The starting design was a 91-residue minibinder modelled against a Gnk2-homologous domain-containing protein from Arabidopsis.

Target sequence: MYKHLLRKRCPRDKGAIIWYDQCLVDFSSLDTFGQINYDDNFCMPSTKNLIGDSISFEERLRLLDNLTEMAVTKIDRNIKGIKKAVLYAAGERRLGKNNLYGMVQCSGDLSVQGCNECMTYYTVHFQNCWKSKQGVRVLSRSCNFRYELYPFINPKGPYYTKF

Starting design: EGKIKVEIYHPPGLFEDEDDVEDFLSFLKDIFSDFFGDDDDEVEVTLEIPYYTPSDPDEEKVATLTFSGPINENWYIRIIPLAEGLRELAQ

Here is the predicted structure of the unmutated complex.
């Protein structure tokens, strides 16, 4: 179980970032919309290791890459006046005896390129944290992702894909 | 002079109904009050926050959030609902 501890920071001259269990709130005195922020991130792996070759690192990375592609190609037609990528996708893939479940979310101010860059950075640079684990939750200011061997997102919800 | 720009970045359909939206807006109101405070010298600011519901995904709806705060400088606020935190599947 990946329960994130709530953090609350008092306001300062430059701003604050606060992680709640249901949202990230970022207060800044600088207009950095559209830019990836690599400060402050958390990798919270499962305590359970993968056994043998049941699900390879490549298969887990491929699911996250597939979800990232879906996040940046699906258009959110509900944003008034602007066609913009949804920047969110969830889904599952059956792999032998197991099902792999995943989710990708980028901050809505990122471009397609920004979301791809953010996801590439965090999946590559933190792989030692999660490569042997049954699941992980990675949180950053600009993008986040999760995978597990059990469902954690309602498959009836929006932008869900069974591969 | 000071301006506040707020962006809420959530996938469409994350909220199931108006009650979900009201709960989220109440939560945001608490966050903004903690950050900006309620000093007597502060200017009241009203934010209009667009959202969509699953039952009416093509209709942009607007919620209103009012707070008092010091607006002596520009503020750029990103609010990113975490999908797993709002629509977590019951185990």
């Amino acid at each position: 179980m990946y329960k994130h501890l709530l953090r609350k920071r008092c306001p300062r001259d430059k701003g604050a970032i606060i992680w709640y269990d249901q949202c990230l709130v970022d207060f800044s005195s600088l207009d950095t919309f559209g830019q990836i922020n690599y400060d402050d991130n958390f990798c919270m792996p499962s305590t359970k290791n993968l056994i043998g070759d049941s699900i390879s690192f490549e298969e887990r990375l491929r699911l996250l890459d597939n979800l990232t592609e879906m996040a940046v190609t699906k258009i959110d037609r509900n944003i008034k006046g602007i066609k913009k990528a949804v920047l969110y996708a969830a889904g599952e893939r059956r792999l032998g005896k197991n099902n792999l479940y995943g989710m990708v979310q980028c901050s809505g101010d990122l471009s397609v390129q920004g979301c791809n860059e953010c996801m590439t950075y965090y999946t590559v640079h933190f792989q030692n944290c999660w490569k042997s684990k049954q699941g992980v939750r990675v949180l950053s200011r600009s993008c986040n992702f999760r995978y597990e061997l059990y469902p954690f997102i309602n498959p009836k919800g929006p932008y869900y894909t069974k591969f | 002079e000071g301006k506040i720009k707020v962006e809420i970045y959530h996938p469409p359909g994350l909220f199931e109904d108006e009650d979900d939206v009201e709960d989220f807006l109440s939560f945001l109101k608490d966050i903004f009050s903690d950050f900006f405070g309620d000093d007597d010298d502060e200017v009241e600011v009203t934010l209009e926050i667009p959202y969509y519901t699953p039952s009416d995904p093509d209709e942009e709806k607007v919620a209103t959030l009012t707070f008092s705060g010091p607006i002596n400088e520009n503020w750029y606020i990103r609010i990113i609902p975490l999908a797993e935190g709002l629509r977590e599947l019951a185990q």

The binder's fourth strand paired with the target strand carrying Leu24, Asp26 and Ser28. Its first helix lay against target Tyr20, Cys23 and Phe27, and its second reached target Tyr88, Arg137, Arg146 and Phe152. All structures were computer models, and effects on binding were predicted by scoring them, not measured.

## Mutant 1

The mutation p.Ile80Phe replaced a fourth-strand residue that paired with target Leu24 and packed against it and Ser107. It ranked lower than the starting design. Phenylalanine kept those contacts and added target Gln105, so lost contacts were not the explanation; the ring may have been too bulky.

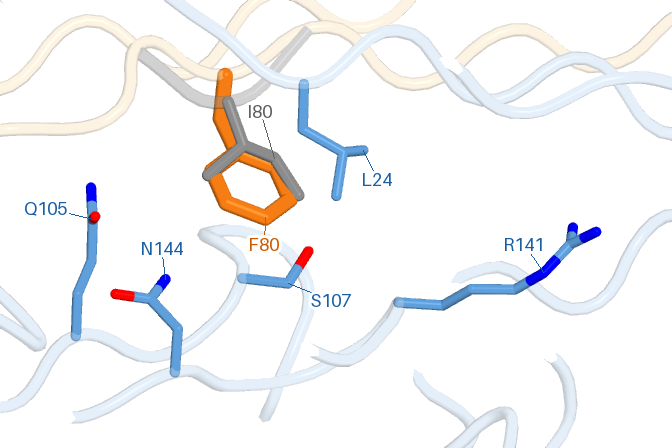
p.Ile80Phe beside target Leu24, Gln105 and Ser107, with the old side chain gray, the new one orange and target residues blue. Throughout, dashed lines are the polar contacts of just the one model drawn; some don't hold up in repeat predictions, and the text doesn't count them.

## Mutant 2

In p.Glu7Gln + p.Pro11Glu + p.Gly13His + p.Ala83Leu, the original residues contacted target Phe33, Tyr88, Pro158 (marginally) and Tyr88, respectively. The mutant ranked far worse, and no reliable complex emerged. Replacing proline and glycine may have reshaped their loop, but no single mutation could be blamed.

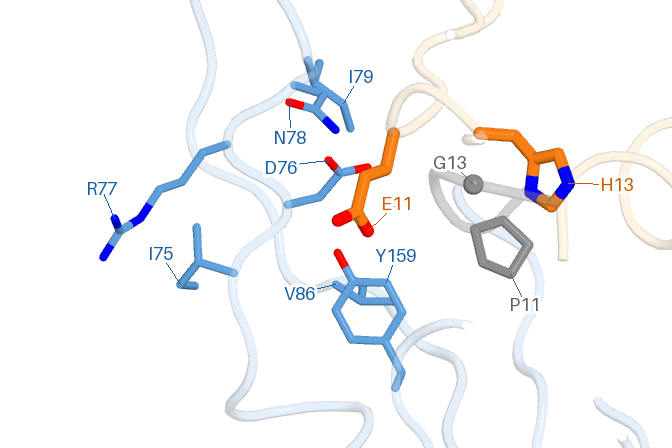
p.Pro11Glu and p.Gly13His overlaid on the earlier pose, with target Asp76, Asn78 and Tyr159.

## Mutant 3

Near the binder's C-terminus, p.Leu89His changed a residue that lay along target Pro151 to Asn154 and made a backbone hydrogen bond with Phe152. The ranking hardly moved, and the starting design was kept. Histidine found no stable partner, suggesting that the leucine's contacts were dispensable.

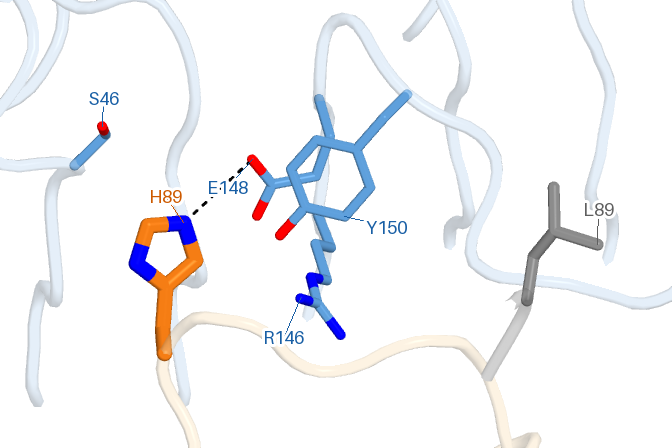
p.Leu89His, with the old binder overlaid on the new pose, near target Arg146, Glu148 and Tyr150.

## Mutant 4

The second-helix mutation p.Arg87Glu reversed the charge of a residue that only grazed target Phe152 and Asn154. It underperformed badly in silico and could not be placed with confidence. Such faint contacts did not explain this, though a short acidic side chain may have suited the surroundings poorly.

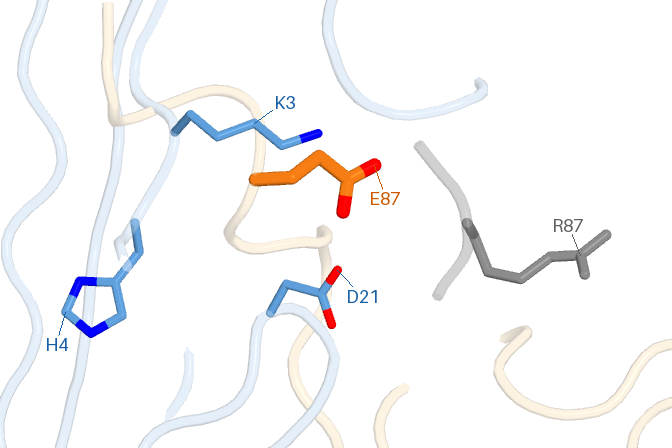
p.Arg87Glu overlaid on the earlier pose, with target Lys3, His4 and Asp21.

## Mutant 5

In the same helix, p.Glu84Asp shortened a side chain that formed salt bridges with target Arg137 and Arg146. It ranked higher and became the best design so far. Aspartate preserved both bridges and packed against target Met103 and Phe152, perhaps because the shorter acid let the helix sit closer.

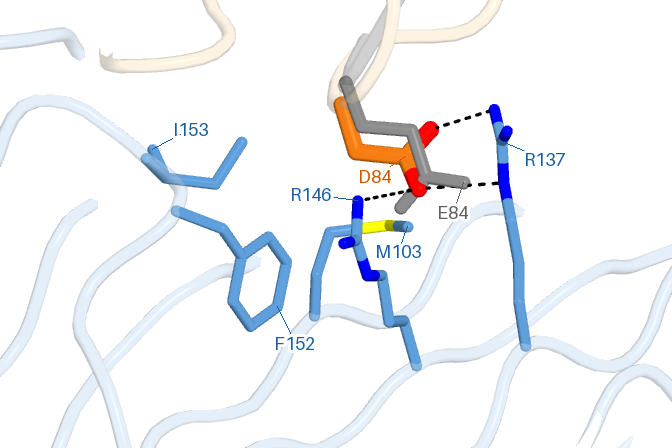
p.Glu84Asp among target Met103, Arg137, Arg146 and Phe152.

## Mutant 6

Next came p.Phe35Ala + p.Glu60Ala + p.Ile80Val + p.Gly85Asp. On the target, the phenylalanine had touched Gly15 and Phe27, the glutamate Lys80, and the isoleucine Leu24 and Ser107; the glycine had brushed Asp21, Gln22 and Arg137.

This mutant ranked much lower than the best design so far. The smaller side chains lost target Gly15, Lys80 and Ser107, while the new aspartate met target Asp21. Thinner packing and charge repulsion were both plausible causes.

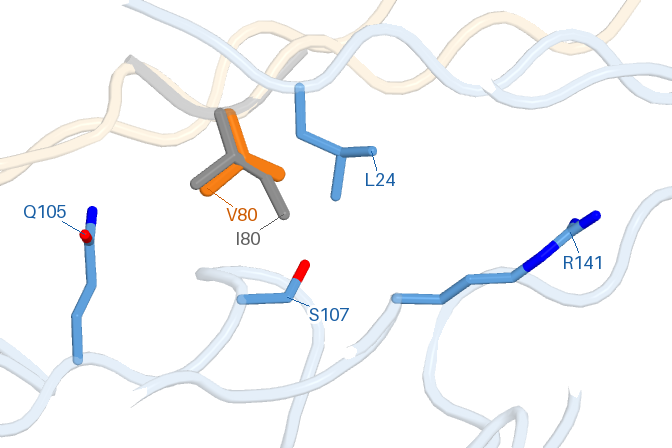
p.Ile80Val beside target Leu24, Gln105 and Ser107.

## Mutant 7

In the first helix, p.Phe32Val replaced a ring resting on target Phe27. The result ranked worse. Valine still reached Phe27, but probably covered it less well, and its branched side chain is less suited to a helix.

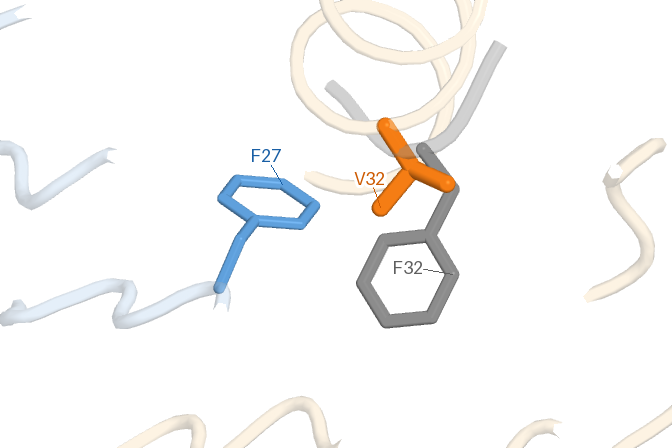
p.Phe32Val next to target Phe27.

## Mutant 8

The pair p.Leu82Ile + p.Ala83Leu altered the entry to the second helix. The leucine had contacted target Gln22 and Cys23, and the alanine target Tyr88 and Gln105. The mutant ranked far lower, with no dependable pose. Both mutants carrying binder Leu83 fared this way, hinting at crowding, though that mutation was never tested alone.

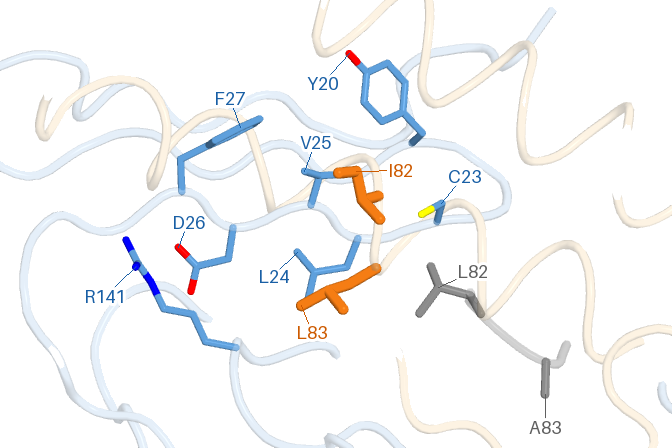
p.Leu82Ile and p.Ala83Leu overlaid on the earlier pose, with target Tyr20, Cys23 and Leu24.

## Mutant 9

The combination p.Leu14Ile + p.Tyr52Gln + p.Leu82Phe + p.Ala83Pro changed three loop residues and the start of the second helix. Binder Leu14 had no consistent contact, Tyr52 touched target Asn78, Leu82 touched target Gln22 and Cys23, and Ala83 touched target Tyr88 and Gln105.

It outperformed the best design so far in silico, and all four mutations were carried forward. Phenylalanine additionally reached target Leu24 and Asn144, and proline packed against target Tyr88 and Met103. Glutamine shifted to target Ile79, while isoleucine remained unengaged. Fuller packing and a stiffer helix start may have helped, but the contributions were not separated.

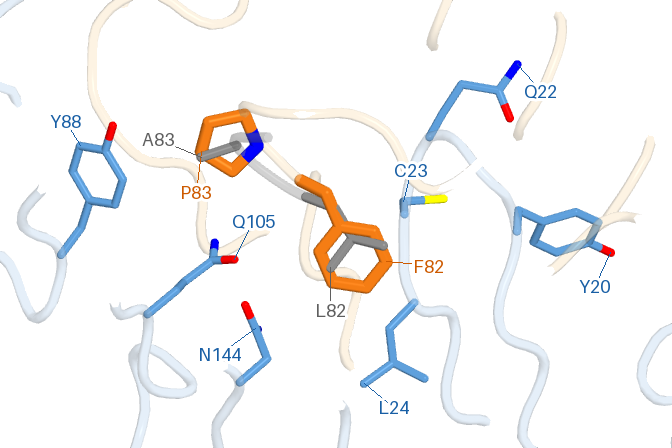
p.Leu82Phe and p.Ala83Pro with target Gln22, Cys23, Leu24, Tyr88 and Asn144.

## Mutant 10

In p.Phe82Gln + p.Ala90Asn, the phenylalanine had packed against target Gln22, Cys23, Leu24 and Asn144, whereas the alanine had no regular partner. The mutant ranked far worse, and its placement was uncertain. Exchanging a well-packed ring for a polar amide was the likelier cause.

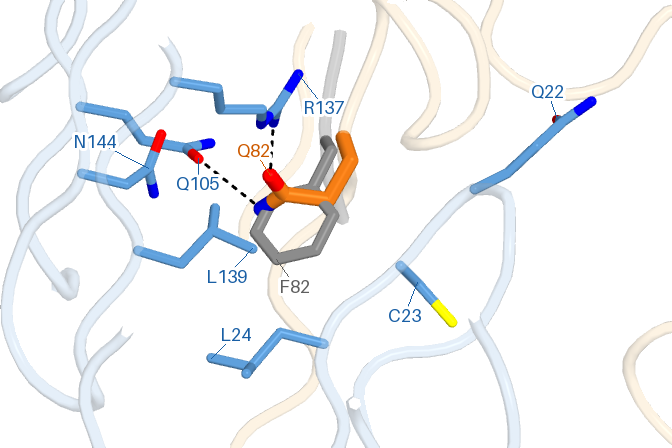
p.Phe82Gln near target Gln22, Cys23, Leu24 and Asn144.

## Mutant 11

This mutant carried p.Lys5Arg + p.Phe35Tyr + p.Glu73Gln + p.Ile77Asn. The lysine had touched target Phe33, the phenylalanine target Gly15, Ala16 and Phe27, and the isoleucine target Phe27; the glutamate had no lasting contact. It underperformed by a wide margin in silico and gave no trustworthy complex. Added polarity around target Phe27 may have disrupted the hydrophobic cluster there.

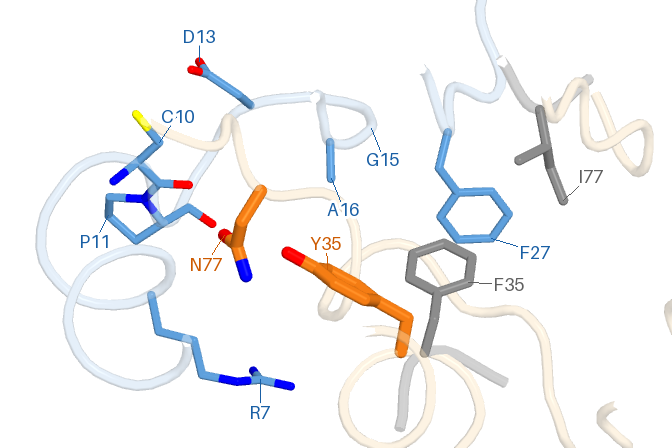
p.Phe35Tyr and p.Ile77Asn near target Gly15, Ala16 and Phe27.

## Mutant 12

At the end of the fourth strand, p.Pro81Ala replaced a residue whose backbone hydrogen-bonded to target Gln105. The mutant ranked better and became the best design so far. Alanine kept that bond and added nothing, so the contacts did not explain the gain. A less constrained backbone may have seated its neighbours better.

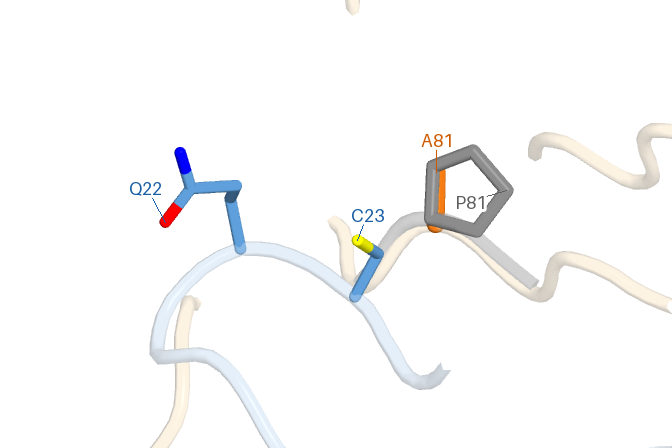
p.Pro81Ala near target Gln22 and Cys23.

## Mutant 13

At the strand's other end, p.Asn74Phe changed a residue in glancing contact with target Ser28 and Ser29. It ranked much lower. The ring made the same faint contacts, and binder Pro12 lost target Asn78. Neither clearly accounted for the drop, though asparagine may have supported the local backbone shape.

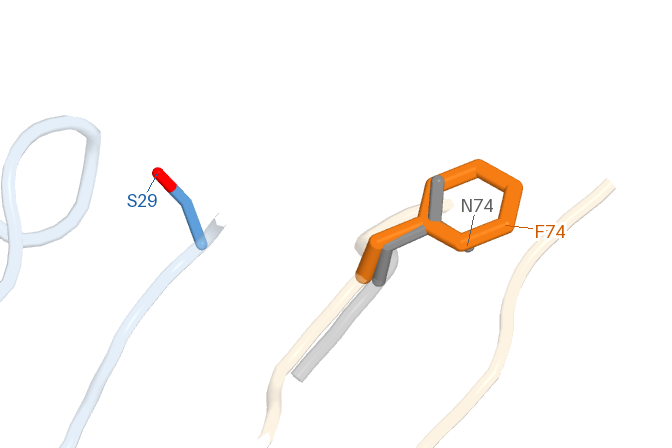
p.Asn74Phe beside target Ser29.

## Mutant 14

The mutation p.Phe82Asn replaced, on its own, the ring lying against target Gln22, Cys23, Leu24 and Asn144. It ranked worse than the best design so far. Asparagine kept the backbone pairing with Gln22 but lost the other partners, suggesting that this site favored hydrophobic bulk.

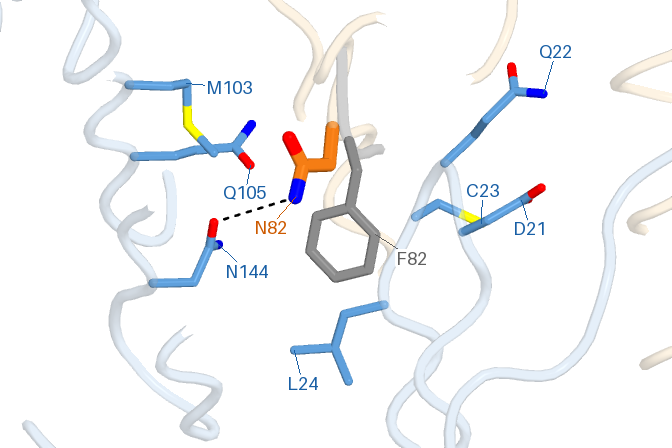
p.Phe82Asn with target Gln22, Cys23, Leu24 and Asn144.

## Mutant 15

In p.Arg78Lys + p.Ala90Leu, the fourth-strand arginine had formed salt bridges with target Asp26 and Asp109, hydrogen-bonded to Ser107 and Arg141, and packed on Phe33. The alanine had no stable contact.

The mutant ranked about level with the best design so far and was not carried forward. Lysine retained the strand pairing, Phe33 contact and Asp109 bridge, while leucine stayed unengaged. A positive charge may have sufficed without arginine's wider network.

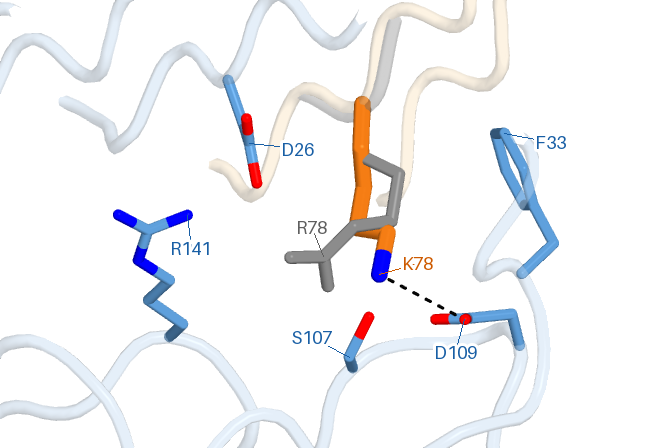
p.Arg78Lys among target Asp26, Phe33, Ser107, Asp109 and Arg141.

## Mutant 16

In p.Tyr76Phe + p.Arg87Trp, the tyrosine had paired with target Ser28 and packed against Ser29, Leu30, Asp31 and Phe33. The arginine had no persistent partner.

This mutant ranked higher, and both mutations were kept. Phenylalanine preserved the tyrosine's contacts, while tryptophan settled against target Phe152, Ile153 and Asn154. That new packing was a plausible source of the gain, although neither mutation was tested alone.

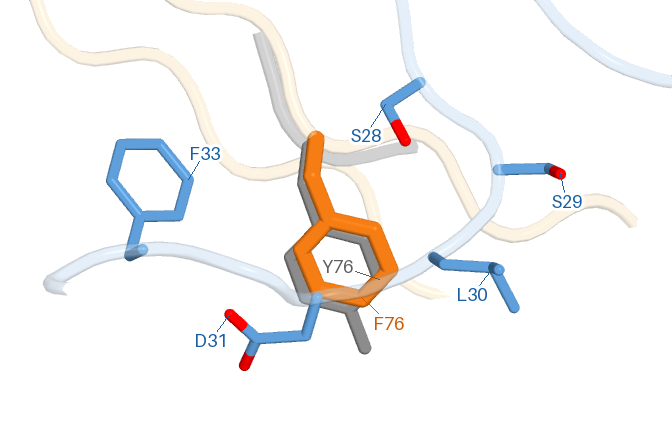
p.Tyr76Phe beside target Ser28, Ser29, Leu30, Asp31 and Phe33.

## Final design

Mutant 16 was the best overall, ranking far higher than the starting design with a confidently predicted interface. It carried p.Leu14Ile + p.Tyr52Gln + p.Tyr76Phe + p.Pro81Ala + p.Leu82Phe + p.Ala83Pro + p.Glu84Asp + p.Arg87Trp.

Final sequence: EGKIKVEIYHPPGIFEDEDDVEDFLSFLKDIFSDFFGDDDDEVEVTLEIPYQTPSDPDEEKVATLTFSGPINENWFIRIIAFPDGLWELAQ

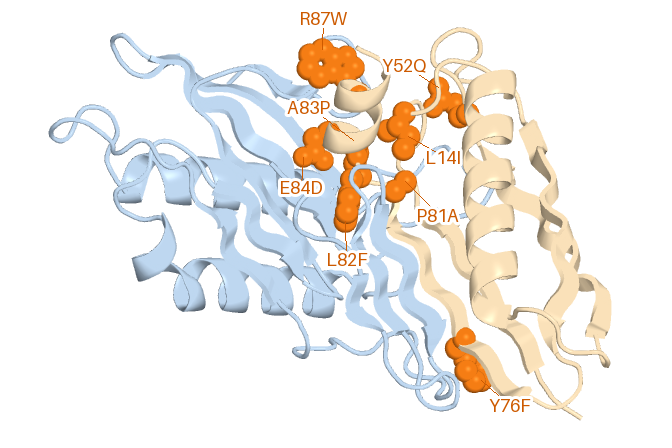
The final complex, with the target pale blue, the binder pale orange and side chains that differ from the start as orange spheres.

## What the predictions favored

The predictions favored a binder paired through positions 76, 78, 80 and 82 with the backbone of target Ser28, Asp26, Leu24 and Gln22. The best side chains there were, respectively, an aromatic ring, a positive charge near target Asp109, isoleucine and phenylalanine. Binder Ile31, Phe32, Phe35, Phe36, Trp75 and Ile77 formed a hydrophobic cover over target Phe27.

Around the second helix, the models preferred alanine at binder position 81 and aspartate at 84, facing target Arg137 and Arg146. Proline at 83 and tryptophan at 87 also featured, each introduced alongside other mutations.

The predictions argued against phenylalanine at binder positions 74 and 80, valine at 32, a polar amide at 82 and glutamate at 87. Combined mutations gave less certain warnings against leucine at 83 and smaller or more polar residues around target Phe27.